# Side-chain swaps in a minibinder for a phage envelope protein

The starting design is a 63-residue minibinder whose two helices lie against a phage envelope protein from Bacteroidota.

Target sequence, possibly a single domain: MFTIAEIKAAHSNVKSGADFPAYITTIHGMGVIRYDVYVSDGHTDYYGERDFKISSDGKYDQLTISDVSNPGQFKVDLKAHQQGKTDYLTFCKDAAKSGVYKWQVVMKTLTCIYFDGAGQALLAEIIPQ

Starting design: SVEALERLLAIYRFRYLFLSHLAGENPDDEELHAKFEKMAEGFAKAIAILEKALEEEKAREAQ

Residues belong to the binder unless marked as the target's. On helix 1, Phe14 rests against target Ile127 and Pro128, Tyr16 against target His81 and Gln82, and Phe18 against target Val14, Phe20 and Tyr23. The connecting loop reaches target His11, and helix 2 runs from target Ser12 past Gly17 to Gln83.

Everything here is computational: predictions, not assays, supply both structures and outcomes. Each variant is made from and compared with the template, the best design so far.

## p.Arg13Tyr

Would p.Arg13Tyr bind better or worse than the starting design? Far better, by prediction. On helix 1, Arg13 touches target Gln82 but sits near the like charge of target Lys79. Tyrosine lies against both, plausibly replacing repulsion with packing in this setting, though neighbouring contacts also shift. This variant becomes the template.

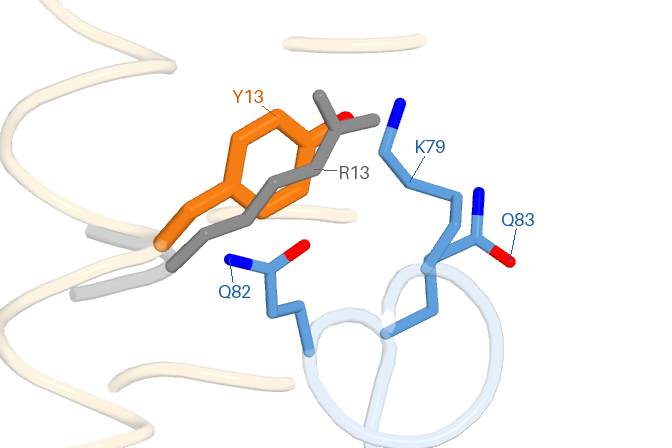
The p.Arg13Tyr swap, with the old side chain gray, the new one orange, and target Lys79, Gln82 and Gln83 blue. Here and below, any dashes link polar atoms that lie close in one sampled model; the text goes by what most predictions agree on, which may be fewer bonds.

## p.Ala10Ser and p.Phe43Tyr

Do p.Ala10Ser and p.Phe43Tyr compromise binding? No, predicted binding matches the template, which stays. Either residue at position 10 only grazes target Pro128, and either ring at position 43 covers target Gly17. Neither added hydroxyl appears to find a partner here.

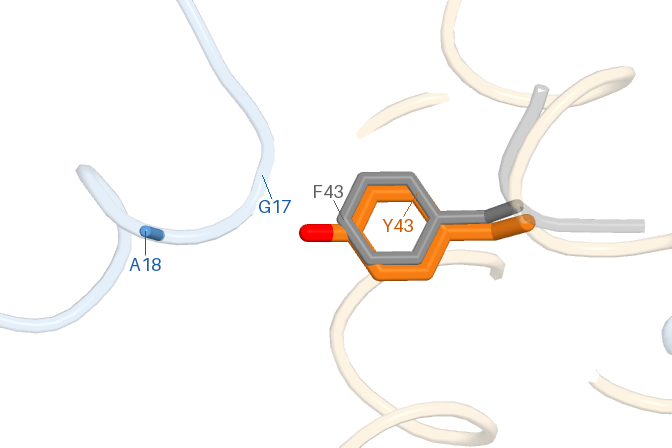
The p.Phe43Tyr swap beside target Gly17 and Ala18.

## p.Arg15Ser and p.Ala44Lys

Does pairing p.Arg15Ser with p.Ala44Lys help or harm? It helps predicted binding greatly, and both swaps enter the template. Arg15 lies across target Gly17 and Ala18, whereas serine just brushes the latter. On helix 2, Lys44 turns alanine's marginal contact into packing and a hydrogen bond with the backbone of target Gly84. Tyr16 also gains a bond to the backbone of target Thr86. Neither swap can be credited alone.

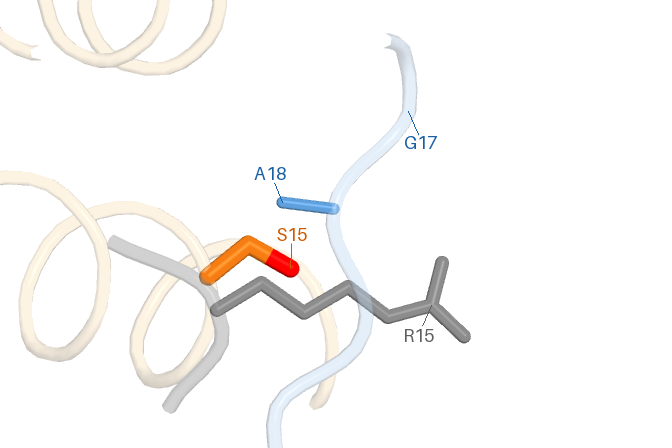
The p.Arg15Ser swap beside target Gly17 and Ala18.

## p.Phe14Glu and p.Lys44Asn

Is a variant with p.Phe14Glu and p.Lys44Asn a better or worse binder? Far worse; predicted binding drops, and the template stands. Phe14 packs against target Glu125, Ile127 and Pro128. Glutamate bonds to target Gln82, but leaves target Ile127 and brings negative charge near target Glu125. Asn44 loses lysine's hydrogen bond to target Gly84. Either swap could contribute.

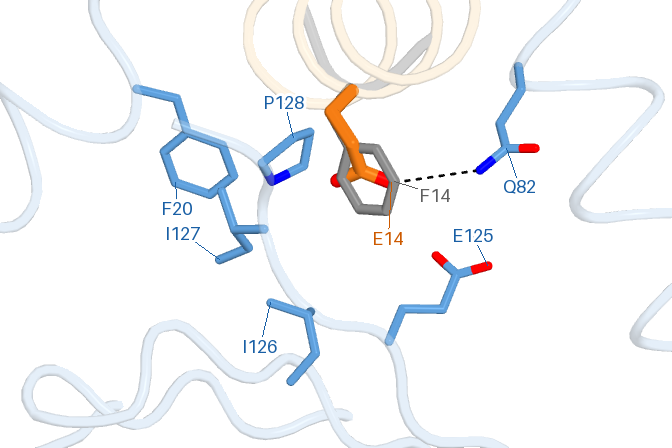
The p.Phe14Glu swap among target Gln82, Glu125, Ile127 and Pro128.

## p.Leu17Gln and p.Asn26Tyr

Do p.Leu17Gln and p.Asn26Tyr weaken binding? No, they are a predicted improvement, and both are carried forward. Gln17 keeps leucine's packing against target Gln82, while its amide adds hydrogen bonds to target Gln82 and Tyr114. In the loop, Asn26 hardly reaches target His11; tyrosine bonds to it and lies against both it and target Lys8. Both sites look better matched, though their shares are unknown.

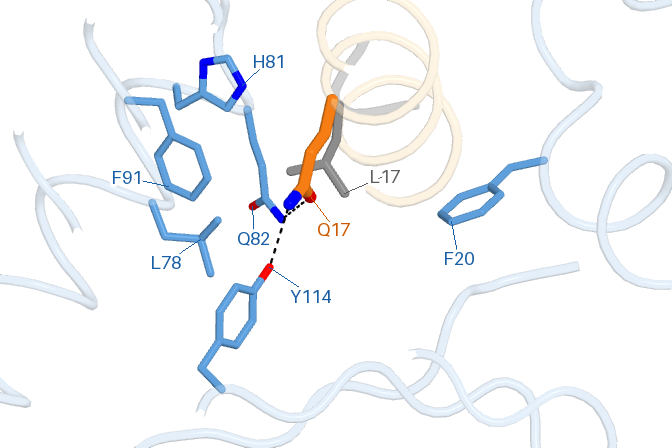
The p.Leu17Gln swap near target His81, Gln82 and Tyr114.

## p.Tyr16Asn and p.Phe36Ser

Plainly, do p.Tyr16Asn and p.Phe36Ser help or harm? They harm predicted binding severely and are dropped. Tyr16 spans target His81, Gln82 and Gly84 and bonds to the backbone of target Thr86. Asparagine manages only a bond to the backbone of target Gln82. On helix 2, Ser36 loses phenylalanine's contact with target His11. The small polar groups probably cannot replace one or both rings.

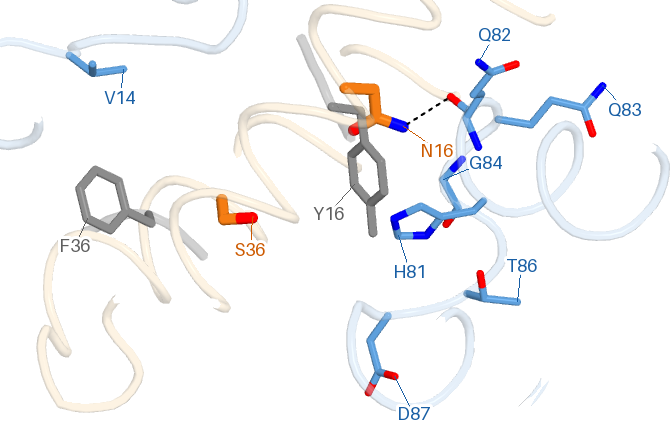
The p.Tyr16Asn and p.Phe36Ser swaps with target Val14, His81, Gln82, Gly84 and Thr86.

## p.His21Gln and p.Asp29Glu

Would ordering p.His21Gln with p.Asp29Glu bring better or worse binding? Neither; it is predicted to be about the same, so the template stays. Gln21 rests on target Tyr88 as histidine does, and Glu29 preserves the loop's salt bridge to target Lys8.

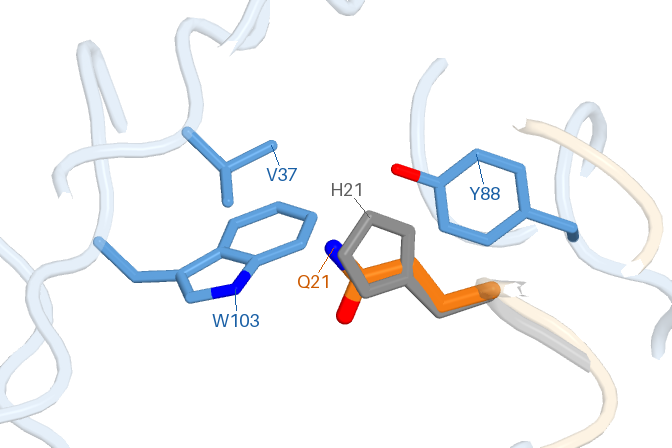
The p.His21Gln swap near target Val37, Tyr88 and Trp103.

## p.Tyr13Arg and p.Ser15Arg

Does restoring two arginines, through p.Tyr13Arg and p.Ser15Arg, compromise binding? No, the prediction matches the template, which is retained. Arg13 trades tyrosine's packing against target Lys79 for a close approach of like charges, but still touches target Gln82 and Gln83. Arg15 reaches beyond serine to form a salt bridge with target Asp19. The effects may offset, or position 13 may tolerate arginine better in this template.

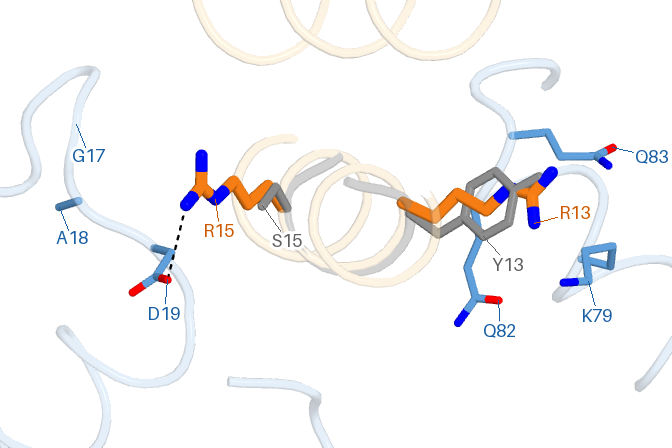
The p.Tyr13Arg and p.Ser15Arg swaps with target Asp19, Lys79, Gln82 and Gln83.

## p.Ser20Asp

Does p.Ser20Asp help or harm? It harms predicted binding and is set aside. Ser20, on helix 1, hydrogen-bonds to the backbone of target Tyr88. Aspartate keeps that bond, adds one to target His81 and packs against both, so these contacts do not explain the loss. Partly burying a charge may cost more than they return.

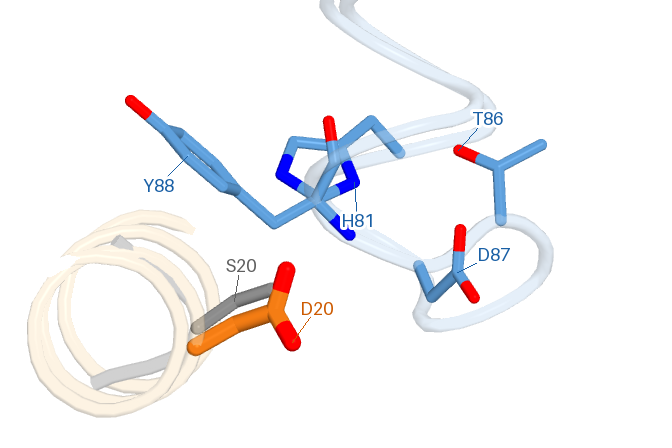
The p.Ser20Asp swap beside target His81 and Tyr88.

## p.Ser15Arg

Does p.Ser15Arg alone bind better or worse? Neither; modelled binding is about level, and Ser15 stays. Serine skims target Gly17 and Ala18, while arginine forms a salt bridge with target Asp19. However, Met39 and Phe43 lose contact with target Ser16 and Gly17, perhaps cancelling the gain. This weakens the idea that Arg15 compensates for Arg13 in the double swap.

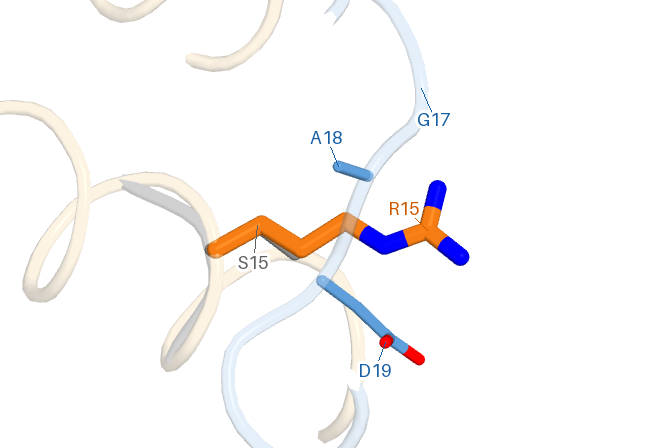
The p.Ser15Arg swap beside target Gly17, Ala18 and Asp19.

## p.Glu51Tyr

Does p.Glu51Tyr compromise binding? Yes, the predicted loss is large, so Glu51 stays. This helix 2 glutamate hydrogen-bonds to target Gln83, whereas tyrosine only leans on it. Tyr13 also loses target Gln83, and Tyr16 loses target Gln82 and Gly84. Despite new contacts elsewhere, the ring seems to disturb the fit along this stretch.

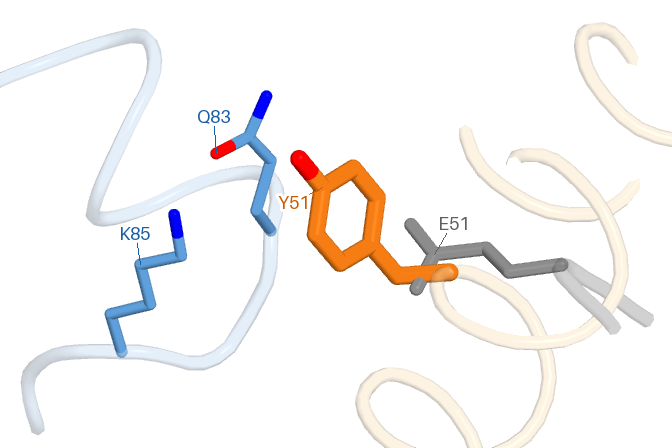
The p.Glu51Tyr swap near target Gln83 and Lys85.

## p.Phe14Arg

Is p.Phe14Arg a help or a harm? It does great harm to predicted binding and is not kept. The variant cannot be placed reliably, so its contacts are unknown. A flexible, charged chain presumably substitutes poorly for a ring against nonpolar target Ile127 and Pro128, even with target Glu125 offering an opposite charge.

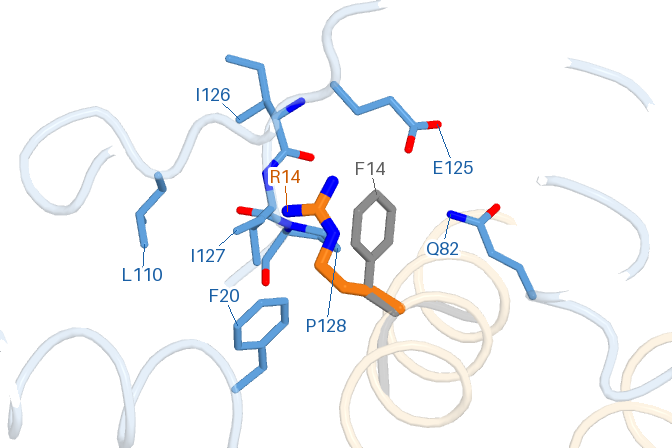
The p.Phe14Arg swap, overlaid on the template's pose, with target Glu125, Ile127 and Pro128.

## p.Ser20Leu

Would p.Ser20Leu make a better or worse binder? Far worse; computed binding falls, and Ser20 stays. Leucine has no hydroxyl to bond with the backbone of target Tyr88 and only brushes that region. Tyr16 also loses its bond to target Thr86, suggesting that the bulk unsettles a neighbour.

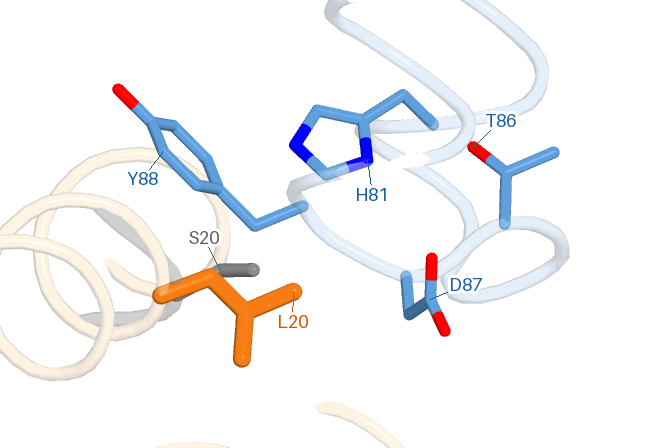
The p.Ser20Leu swap among target His81, Thr86, Asp87 and Tyr88.

## p.Tyr13Val and p.Ser20Ile

Do p.Tyr13Val and p.Ser20Ile weaken binding? Yes, sharply in the prediction, and neither is kept. Short Val13 retains target Gln82 but loses target Lys79 and Gln83. Ile20 touches target Tyr88 without serine's hydrogen bond, and Tyr16 again loses its bond to target Thr86. The resemblance to Leu20 implicates position 20, though valine may contribute.

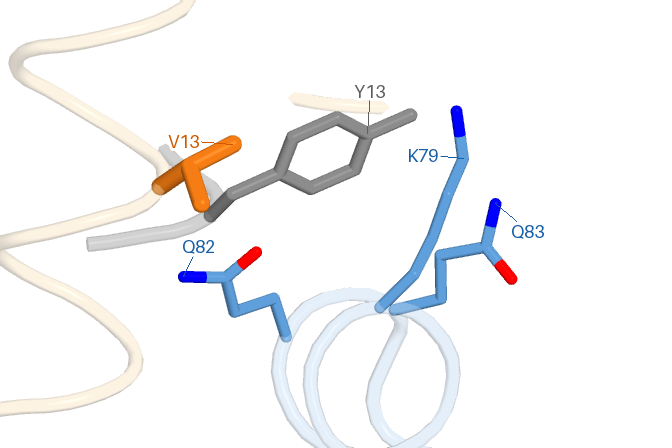
The p.Tyr13Val swap beside target Lys79, Gln82 and Gln83.

## p.Glu25Met and p.Phe43Tyr

Do p.Glu25Met and p.Phe43Tyr help or harm? Neither, really, by prediction, so the template holds. At the end of helix 1, Met25 keeps the bond from its own backbone to target Lys59 and adds contact with target His11. Tyr43 still covers target Gly17 and now bonds to the backbone of target Gly17 and Ala18. These extra contacts bring no evident gain.

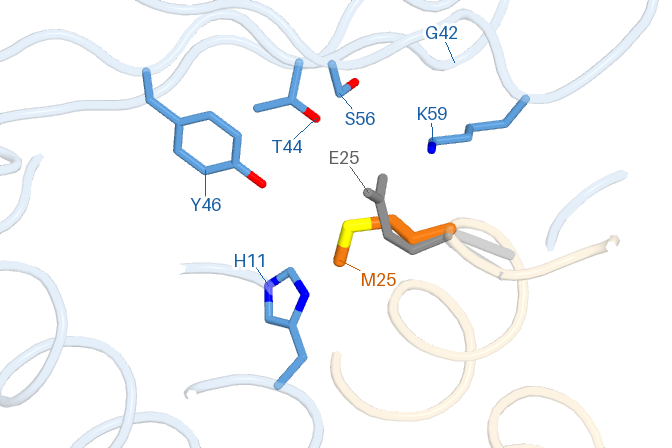
The p.Glu25Met swap near target His11, Thr44 and Lys59.

## p.Glu25Lys

Does p.Glu25Lys bind better or worse than the template? Far worse, as modelled, and it is discarded. No dependable binding arrangement emerges, so any reason is tentative. Glu25's backbone bonds to target Lys59, and a lysine here might repel that partner. This would fit the tolerance of neutral methionine.

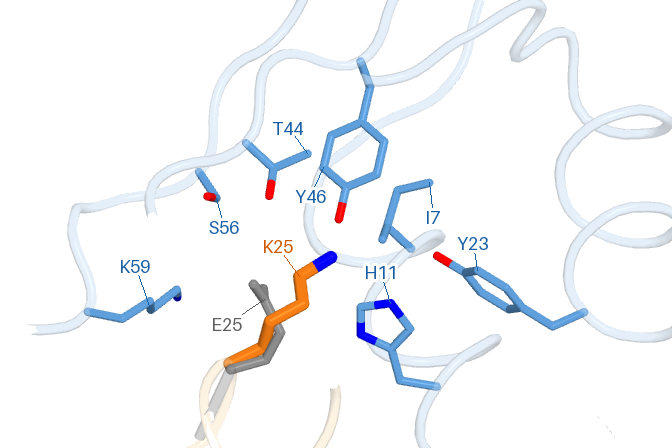
The p.Glu25Lys swap, overlaid on the template's pose, with target His11, Tyr46 and Lys59.

## p.Leu32Phe and p.Lys44Gly

Do p.Leu32Phe and p.Lys44Gly compromise binding? No, they are predicted to match the template, which stays. On helix 2, Phe32 keeps leucine's contact with target Ser12 and adds target Lys8, while Gly44 gives up lysine's contact with target Gly84. Either both changes matter little or they balance.

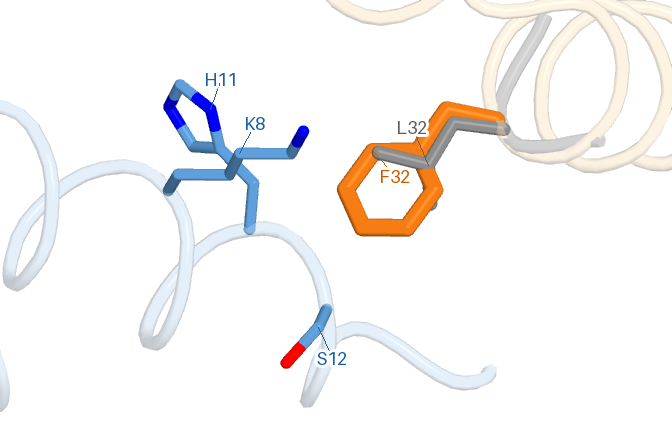
The p.Leu32Phe swap beside target Lys8, His11 and Ser12.

## What the target wants from a binder

The best design carries p.Arg13Tyr, p.Arg15Ser, p.Leu17Gln, p.Asn26Tyr and p.Ala44Lys. It is predicted to bind far better than the start, with a confidently modelled interface.

Final sequence: SVEALERLLAIYYFSYQFLSHLAGEYPDDEELHAKFEKMAEGFKKAIAILEKALEEEKAREAQ

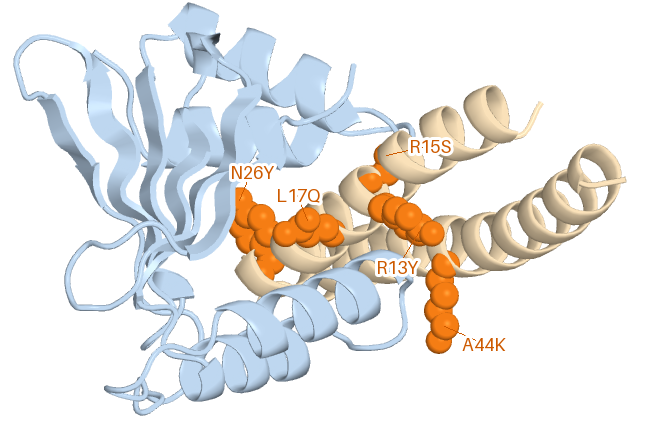
The final complex, with the target pale blue, the binder pale orange, and side chains that differ from the start as orange spheres.

The predictions favor an aromatic face on helix 1: Phe14 against target Ile127 and Pro128, and probably Tyr16 along target His81 to Thr86. Phe18 also sits in this face but is untested. Tyr13 gives a large early gain, although arginine is tolerated later alongside Arg15.

Around these rings, they favor well-fitted polar groups: small, neutral Ser20 at the backbone of target Tyr88, and Glu51 at target Gln83. Gln17 and Tyr26 help as a pair, bonding to target Gln82, Tyr114 and His11. Ser15 and Lys44 also help together, yet each can later be replaced with little change.

They disfavor either charge at position 14, aspartate or a bulky nonpolar chain at 20, lysine at 25, tyrosine at 51, and shrinking Tyr16 and Phe36 together. Added contacts alone do not ensure stronger predicted binding; a swap must also suit the local charge and preserve its neighbours' fit.